Researcher: The target is an acylphosphatase from Aquincola, possibly one domain of it: MMMNLAAPVRPTPVLDDPPEHWCARVRGHLHGTGYCDACVQTARRIGLAGWARNRKDGSVEVALHGSVAQLLEMRRWLADGPALAEVRSIEWRQVSCTASTSSRFERRLMV

The starting binder is a nanobody, numbered sequentially along its chain: QVQLQESGGGLEQPGGSLRLSCATSGVTDDIELVGWYRQAPGKQRELVATFFSDGSTIYADFVEGRFTISRDNAKNTVYLQMNGLRPEDTAVYYCHAVLRSRRTGPYLVYWGQGTQVTVSS

Structure prediction before any mutation:
């Protein structure tokens, strides 16, 4: 049993891990592979809120809202995707958004 | 025991620069990320920048290219170079690390004690 987990050295009430918002723009061979739908299914399984959508340029946009642990798990999945996808690059950024948050993960319409 | 030690805070003029350091010690697990958060009085804590184990980075939108996060593996230290400082950057800056002991193990979250950055108005 791994019993060496450590709490923060000095707990501070405002240092709890609040949910974060990470955005990704995924590029590669994604069209026709089911990447966007698989992304939605995976994000829902992990428990993230947010959305994913195809772009007309062939990329996939993903907005993720959740704990750092959930975000890290999703980040690992995004790099691989479903079997037929070939992920060439992912551009990540933090978004300081959003007052109104859905608890759901949605697929949005292509733009 | 895992410890994060921040340093490099202080008082600066608008447009000035500071370099924050986060030294990690006591680490036996793989570090997944090291990041910087900040909290100004009366505000919620917010992410500033993150350095991932694969070398990629995330910056908050408000950084606007002014800050750079980097890692020195030889010193087990992550830096936040802060240029173009503004009064609204005034906050306590906290180092944050997330580790994983094995591929399917739980993520382990650690926080530093914080370092004050003050930019005069």
């Amino acid at each position: 049993m791994m019993m060496n987990l450590a709490a923060p050295v000095r707990p501070t009430p405002v240092l709890d891990d609040p949910p974060e918002h990470w955005c990704a723009r995924v590029r590669g061979h994604l069209h026709g592979t089911g990447y966007c739908d698989a992304c939605v299914q995976t994000a829902r399984r992990i428990g993230l809120a947010g959305w994913a959508r195809n772009r007309k340029d062939g990329s996939v946009e993903v907005a993720l809202h959740g704990s750092v642990a959930q975000l890290l798990e999703m980040r690992r999945w995004l790099a691989d995707g479903p079997a037929l996808a070939e992920v060439r690059s992912i551009e990540w950024r933090q978004v300081s958004c959003t007052a109104s948050t859905s608890s759901r993960f949605e697929r949005r319409l292509m733009v | 025991q895992v410890q994060l030690q921040e340093s490099g805070g202080g008082l600066e003029q608008p447009g000035g620069s500071l370099r924050l350091s986060c030294a990690t010690s006591g680490v036996t697990d793989d570090i997944e990320l090291v990041g910087w958060y900040r909290q100004a009085p009366g505000k919620q804590r917010e992410l500033v920048a993150t350095f991932f184990s694969d070398g990629s980075t995330i910056y908050a939108d408000f950084v606007e290219g002014r800050f750079t996060i980097s890692r020195d593996n030889a010193k087990n230290t992550v830096y936040l170079q802060m240029n173009g400082l503004r009064p609204e950057d005034t906050a306590v800056y906290y180092c944050h690390a997330v580790l994983r002991s094995r591929r399917t193990g739980p993520y382990l979250v650690y926080w530093g004690q914080g370092t004050q950055v003050t930019v005069s108005s």

Modeller: All structures and binding effects here are computed estimates, which only experiments could confirm.

Researcher: The first step is V109S in the binder's CDR3, where valine only grazes the target's D17. What does it do to affinity?

Modeller: It raises predicted affinity, so this becomes the reference, the best design so far. Serine hydrogen bonds to D17, touches the target's V14 and pairs backbone to backbone with its T12. Binder W111 also engages D17, while binder D61 loses a salt bridge to target R93. The closer fit around D17 may explain the gain.

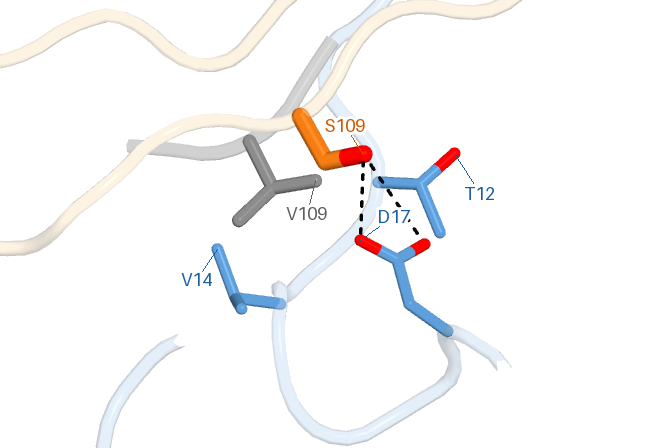
V109S beside target T12, V14 and D17, with the old side chain gray, the new one orange and target residues blue. Dashes in these pictures mark polar contacts in a single prediction; the text goes by what most predictions agree on, which may be fewer bonds.

Researcher: Next door, binder L108 rests on the target's P11. Should I prioritize L108W?

Modeller: There is no particular reason to; predicted binding is about the same, and the reference stays. Tryptophan spreads across target P11, T12 and P13, but binder S109 loses V14 and W111 loses its packing against D17, perhaps cancelling the benefit.

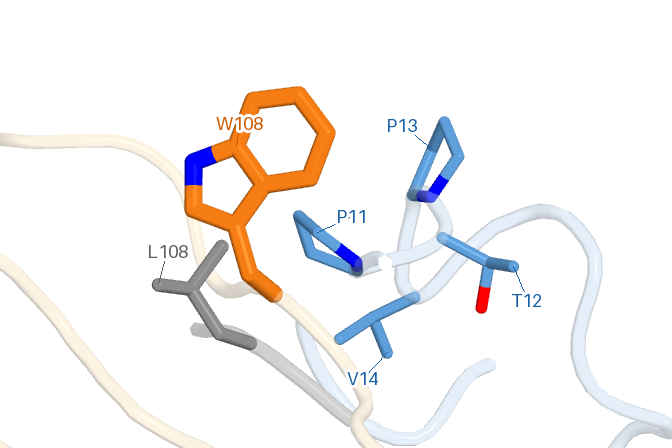
L108W with target P11, T12, P13 and V14.

Researcher: In CDR2, I58 lies against the target's strand residues W22, W92, R93 and Q94, while P106 in CDR3 has no lasting contact. With I58L and P106A, does the binder become less sticky?

Modeller: No, it is predicted to be stickier, and both replacements enter the reference. Leucine keeps W22, R93 and Q94, and alanine stays off the target. Binder Y59 makes a backbone hydrogen bond with Q94, and binder V98 meets target L72. Leucine's shape may suit the strands, or removing proline may relax CDR3; the pair doesn't separate these.

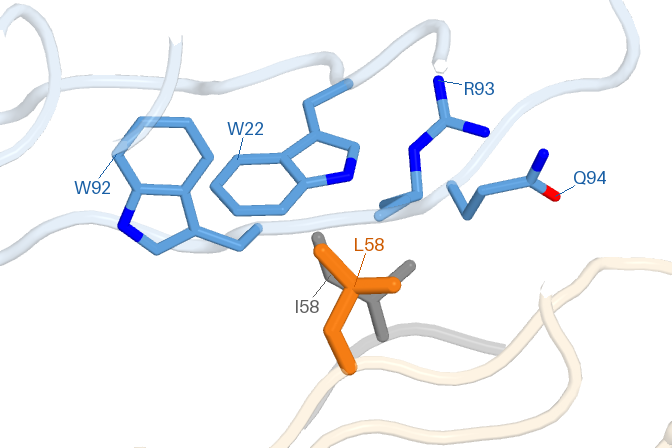
I58L with target W22, W92, R93 and Q94.

Researcher: Would R102S with S109V compromise the hold? In CDR3, R102 makes no regular contact, while S109 engages target T12, V14 and D17.

Modeller: Unlikely; the predicted hold is about the same, so the reference stands. S102 stays clear of the target. Valine keeps the backbone pairing with T12 and trades the D17 hydrogen bond for packing. The contacts don't explain why valine does as well now, after trailing serine in the first step.

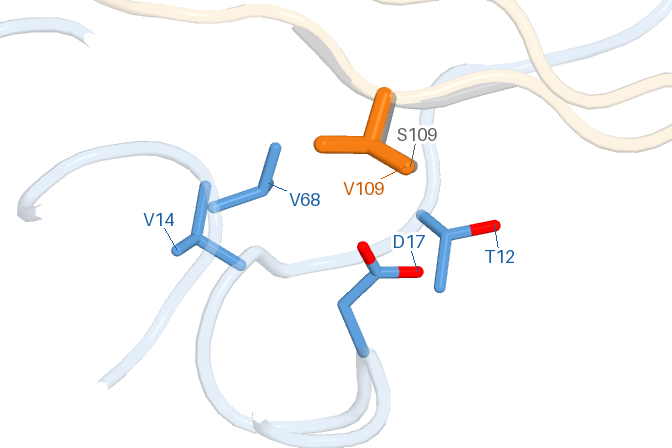
S109V with target T12, V14, D17 and V68.

Researcher: In CDR2, F52 sits against target W22 and the helix residues L72 and R75, and S56 hydrogen bonds to R75. How does F52Y with S56N rank against the reference?

Modeller: The reference is predicted to bind more strongly and stays. Tyrosine keeps the ring's partners, but asparagine only brushes R75, and Y59 loses its backbone bond. Either the weaker link to R75 or the added hydroxyl in a largely nonpolar spot could be responsible.

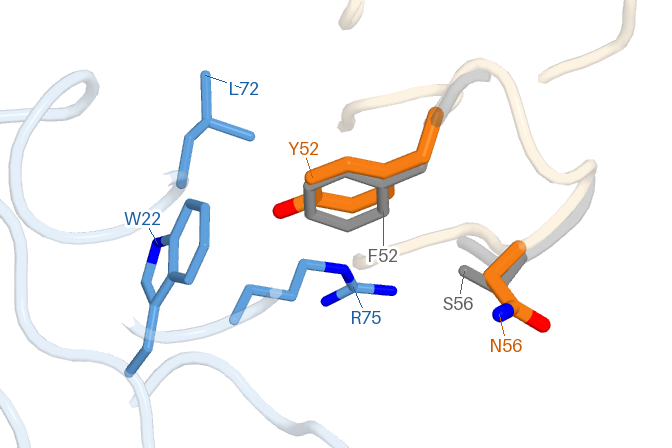
F52Y and S56N with target W22, L72 and R75.

Researcher: What does F52N alone do to affinity, replacing that ring against W22, L72 and R75?

Modeller: It sharply reduces predicted affinity and is dropped. Asparagine reaches only R75, and binder Y59, L108 and S109 lose contacts too. A small polar side chain probably cannot cover the greasy surface between W22 and L72.

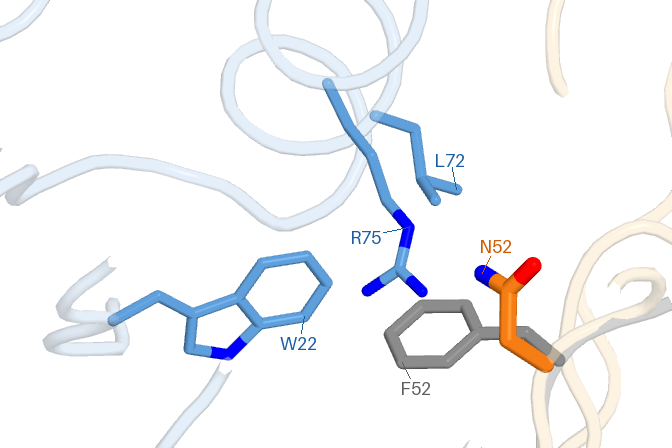
F52N with target W22, L72 and R75.

Researcher: T57 in CDR2 just skims the target's W92. Should I prioritize T57Q?

Modeller: Not especially; computed binding is essentially unchanged, and we keep the reference. Glutamine skims W92 too, so this side chain seems to contribute little. Y59's backbone bond disappears without an evident cost.

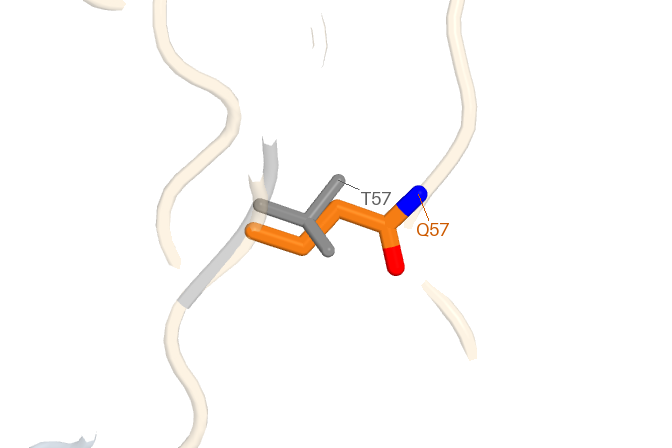
T57Q, with no target residue close enough to be drawn.

Researcher: Binder L58 touches target W22, R93 and Q94, and S109 engages T12, V14 and D17. Does L58W with S109A make it less sticky?

Modeller: Yes, far less in the prediction, so neither is kept. Tryptophan has leucine's partners, but alanine hardly reaches its neighbours, and the backbone bonds at binder positions 59 and 109 vanish. Tryptophan may be too bulky, alanine too small, or both.

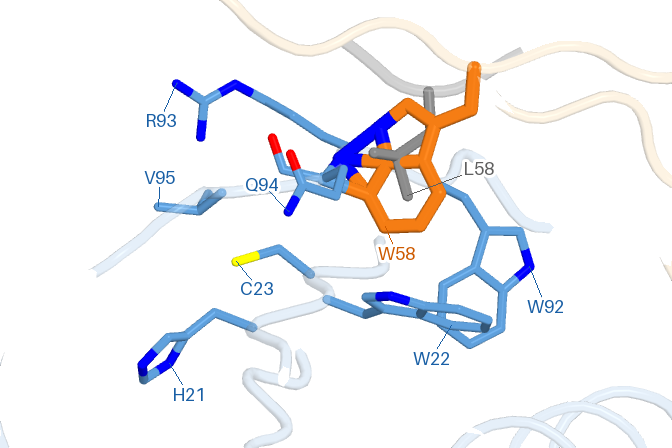
L58W with target W22, W92, R93, Q94 and their neighbours.

Researcher: Would F52M with S109V compromise the hold? Those binder positions touch the target's W22, L72 and R75, and its T12, V14 and D17, respectively.

Modeller: Yes, the predicted hold weakens, and the reference remains. Methionine keeps W22 and R75 but misses L72, while valine retains the T12 backbone pairing and lies against V14 and D17. Since S109V was tolerated alongside R102S, losing the flat ring is the likelier cause.

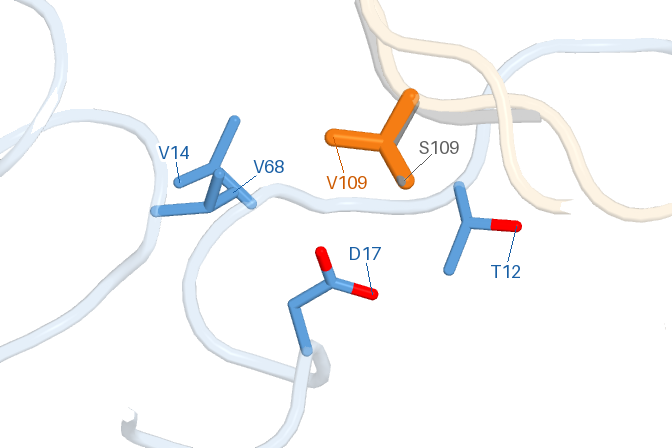
S109V with target T12, V14, D17 and V68.

Researcher: E32 in CDR1 touches target L72, and Y107 in CDR3 covers A69 and L72 on the same helix. Which binds more strongly, the reference or E32Y with Y107R?

Modeller: The reference, by prediction, so it stays. Y32 still touches L72, but R107 leaves the helix for target V14, making a backbone bond there. Binder V98 also loses L72. Uncovering that nonpolar patch may hurt, as may removing an acid near the target's arginines.

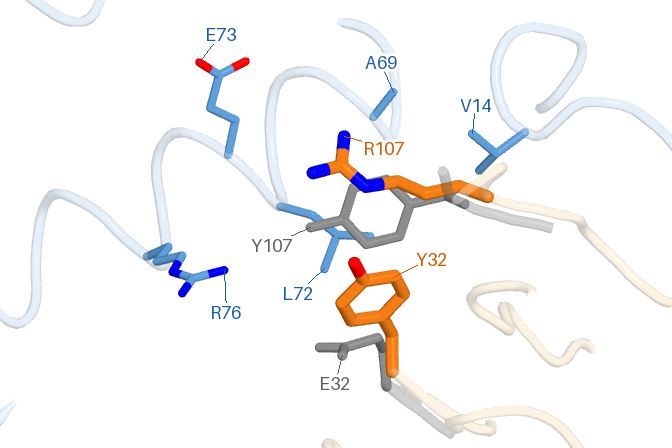
E32Y and Y107R with target V14, A69, L72, E73 and R76.

Researcher: What does S109I alone do to affinity, given serine's hydrogen bonds to target T12 and D17 and its contact with V14?

Modeller: It leaves predicted affinity about level, and serine stays. Isoleucine preserves the T12 backbone pairing and nestles among target T12, V14, D17 and V68. Nonpolar packing apparently can substitute for serine's hydroxyl.

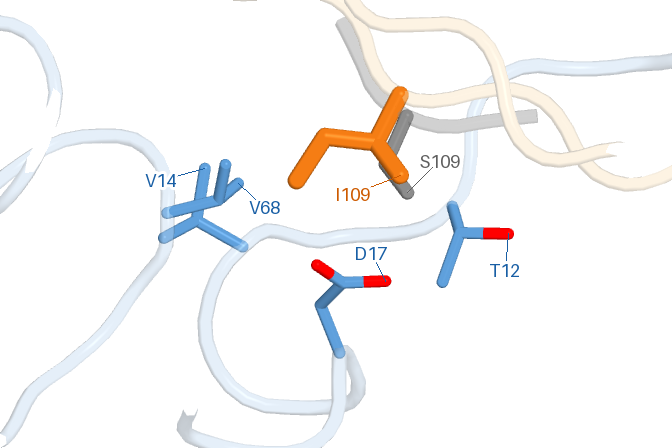
S109I with target T12, V14, D17 and V68.

Researcher: Should I prioritize F52Y with S56D? Binder F52 lies against W22, L72 and R75, and S56 hydrogen bonds to that arginine.

Modeller: No, predicted binding falls, so the reference holds. Tyrosine keeps the same partners, and aspartate forms a salt bridge with R75. The contacts don't explain the loss, though both pairs containing F52Y fare worse, which casts suspicion on its hydroxyl.

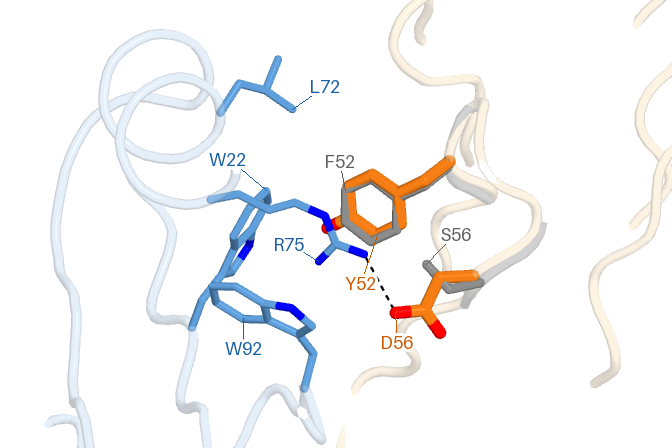
F52Y and S56D with target W22, L72, R75 and W92.

Researcher: Binder L58 meets target W22, R93 and Q94, and Y110 in CDR3 lies along the target's loop at V9, R10 and P11. Is the binder less sticky with L58A and Y110E?

Modeller: Yes, it is predicted to be, and both are discarded. Alanine touches W92 and Q94 but loses W22 and R93. Glutamate finds no stable partner, even in R10, and binder L108 loses P11. Both replacements remove packing surface, so either could account for the decline.

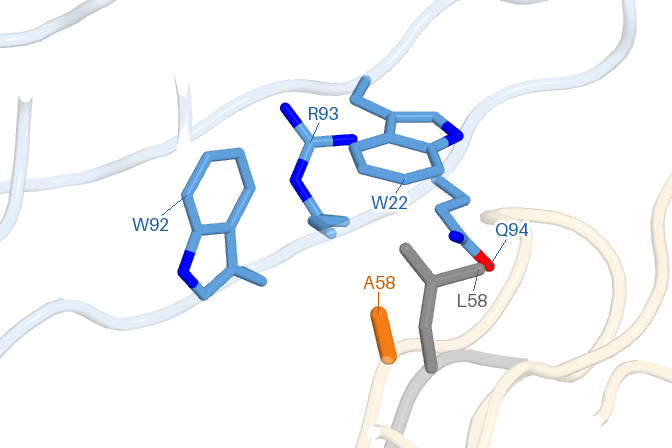
L58A with target W22, W92, R93 and Q94.

Researcher: Would L33P with Y110P compromise the hold? L33 in CDR1 touches target W22 and L72, and Y110 covers V9, R10 and P11.

Modeller: Yes, severely in the prediction, so the reference is unchanged. P33 keeps only L72, P110 leaves the target, and the binder shifts position. Proline restricts the backbone and lacks an amide hydrogen, so distortion may compound the lost packing.

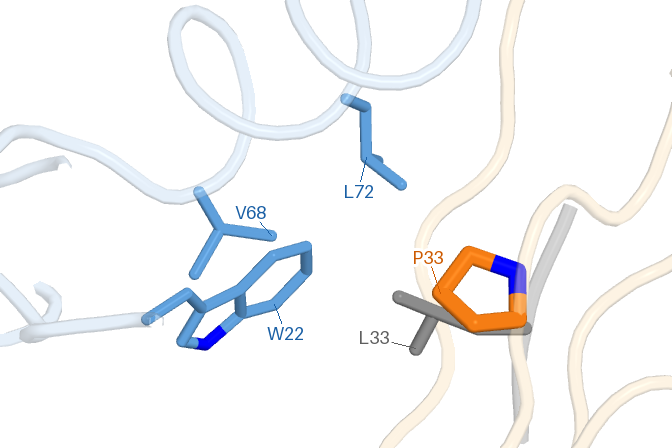
L33P with target W22, V68 and L72.

Researcher: In CDR2, S53 has no consistent contact, and S56 hydrogen bonds to target R75. How does S53G with S56D rank against the reference?

Modeller: The variant is predicted to be stronger and becomes the reference. Glycine makes no lasting contact, while aspartate forms a salt bridge with R75, joining binder D54. Charge pairing is a plausible reason, though glycine could also ease the loop's turn. Neither is tested alone, but this adds to the suspicion that F52Y caused the earlier loss with S56D.

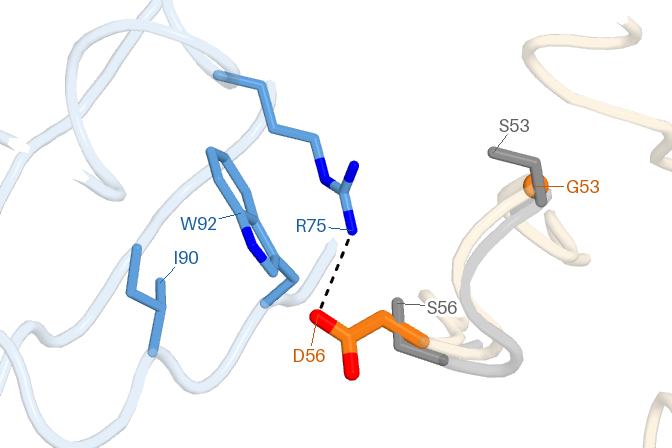
S53G and S56D with target R75, I90 and W92.

Researcher: What do L33V and Y110W do to affinity? Leucine touches the target's W22 and L72, and tyrosine its V9, R10 and P11.

Modeller: They reduce predicted affinity and are not carried forward. The shorter valine loses W22 and scarcely reaches L72, while tryptophan keeps only P11. Binder Y107 also loses a hydrogen bond to target E73. Shape seems to matter beyond general chemical class, though the blame can't be divided.

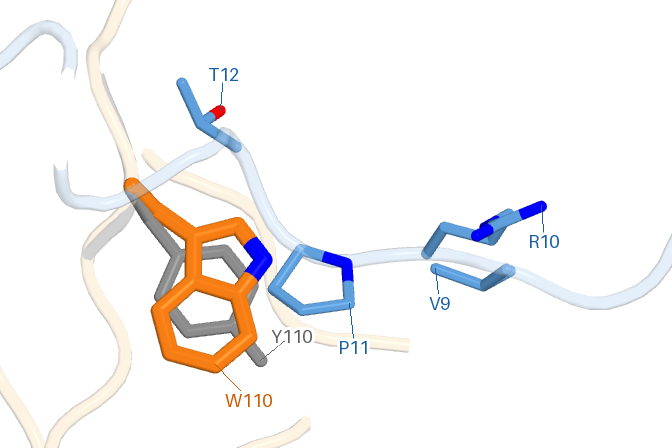
Y110W with target V9, R10, P11 and T12.

Researcher: Binder E32 now touches target L72 and forms a salt bridge with R76. Should I prioritize E32W?

Modeller: No, predicted binding falls steeply, and glutamate stays. Tryptophan leans on L72 and R76 but cannot pair with the arginine's charge. This spot probably favors an acid over a bulky ring, consistent with the earlier pair containing E32Y.

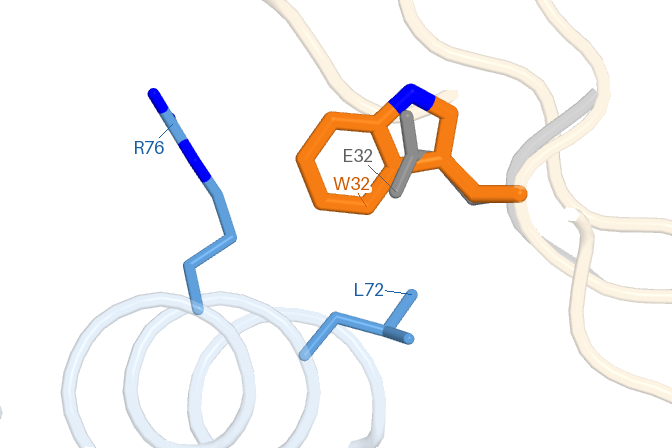
E32W with target L72 and R76.

Researcher: L58 in the reference contacts target W22, W92, R93 and Q94. Does L58G make the binder less sticky?

Modeller: Yes, by prediction, so leucine remains. Glycine only grazes W92 and Q94, and binder F52 loses L72. New polar links, from binder T50 to Q94 and D61 to R93, apparently don't compensate for the missing side chain.

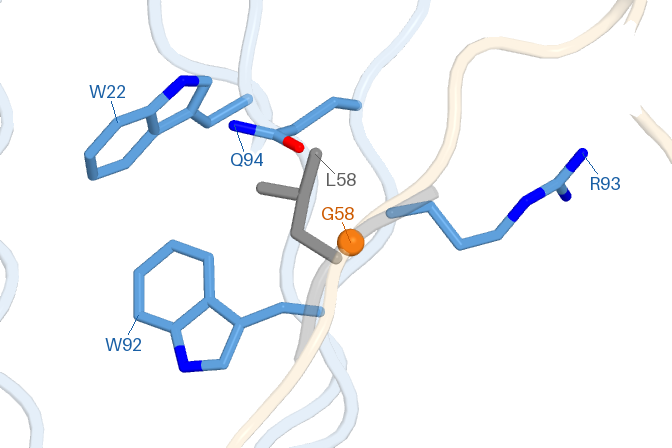
L58G with target W22, W92, R93 and Q94.

Researcher: Would L33E with Y110M compromise the hold, given leucine's contacts with target W22 and L72 and tyrosine's with V9, R10 and P11?

Modeller: Yes, the predicted loss is large, and neither is adopted. The variant has no reliable placement on the target, so its contacts can't be read. A charge against W22 and L72 would plausibly be costly, but losing the tyrosine may contribute.

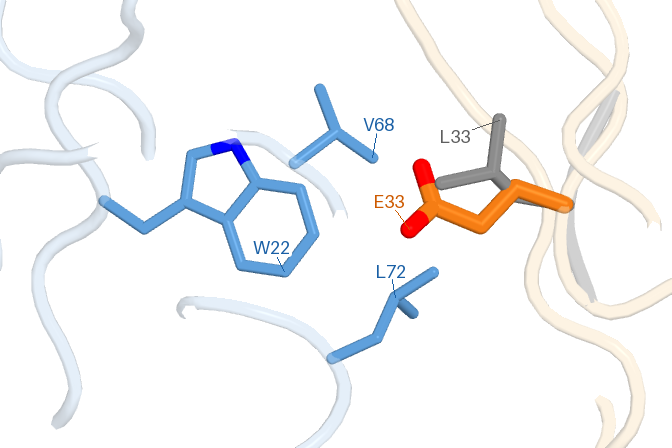
L33E, laid onto the earlier design's pose, with target W22, V68 and L72.

Researcher: Which design comes out best overall?

Modeller: The one carrying S53G, S56D, I58L, P106A and V109S. It is predicted to bind far better than the start, with moderate confidence in the modelled interface. Its sequence is: QVQLQESGGGLEQPGGSLRLSCATSGVTDDIELVGWYRQAPGKQRELVATFFGDGDTLYADFVEGRFTISRDNAKNTVYLQMNGLRPEDTAVYYCHAVLRSRRTGAYLSYWGQGTQVTVSS

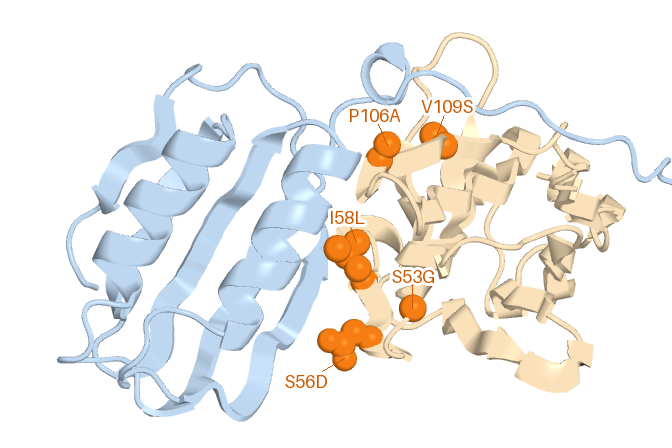
The final complex, with the target pale blue, the binder pale orange and side chains that differ from the start as orange spheres.

Researcher: What does this target want from a binder?

Modeller: The predictions favor nonpolar side chains of the right shape over the target's W22 and L72: phenylalanine at binder position 52, leucine at 58 against the strands, and probably leucine at 33 and tyrosine at 107. They favor acids facing the helix arginines, with binder E32 at R76, and D54 and D56 at R75.

Along the target's N-terminal stretch, they favor a residue at binder position 109 that keeps the backbone pairing with T12. Serine serves, as does isoleucine, while valine gives mixed results. Tyrosine at 110 covers V9 to P11, though its importance, like that of L33 and Y107, is inferred from paired replacements.

The predictions argue against replacing the binder's F52, stripping the side chain from 58, putting an aromatic ring at 32, or introducing proline or charge at 33 and 110. Extra size at 57 or 108 brings no predicted gain.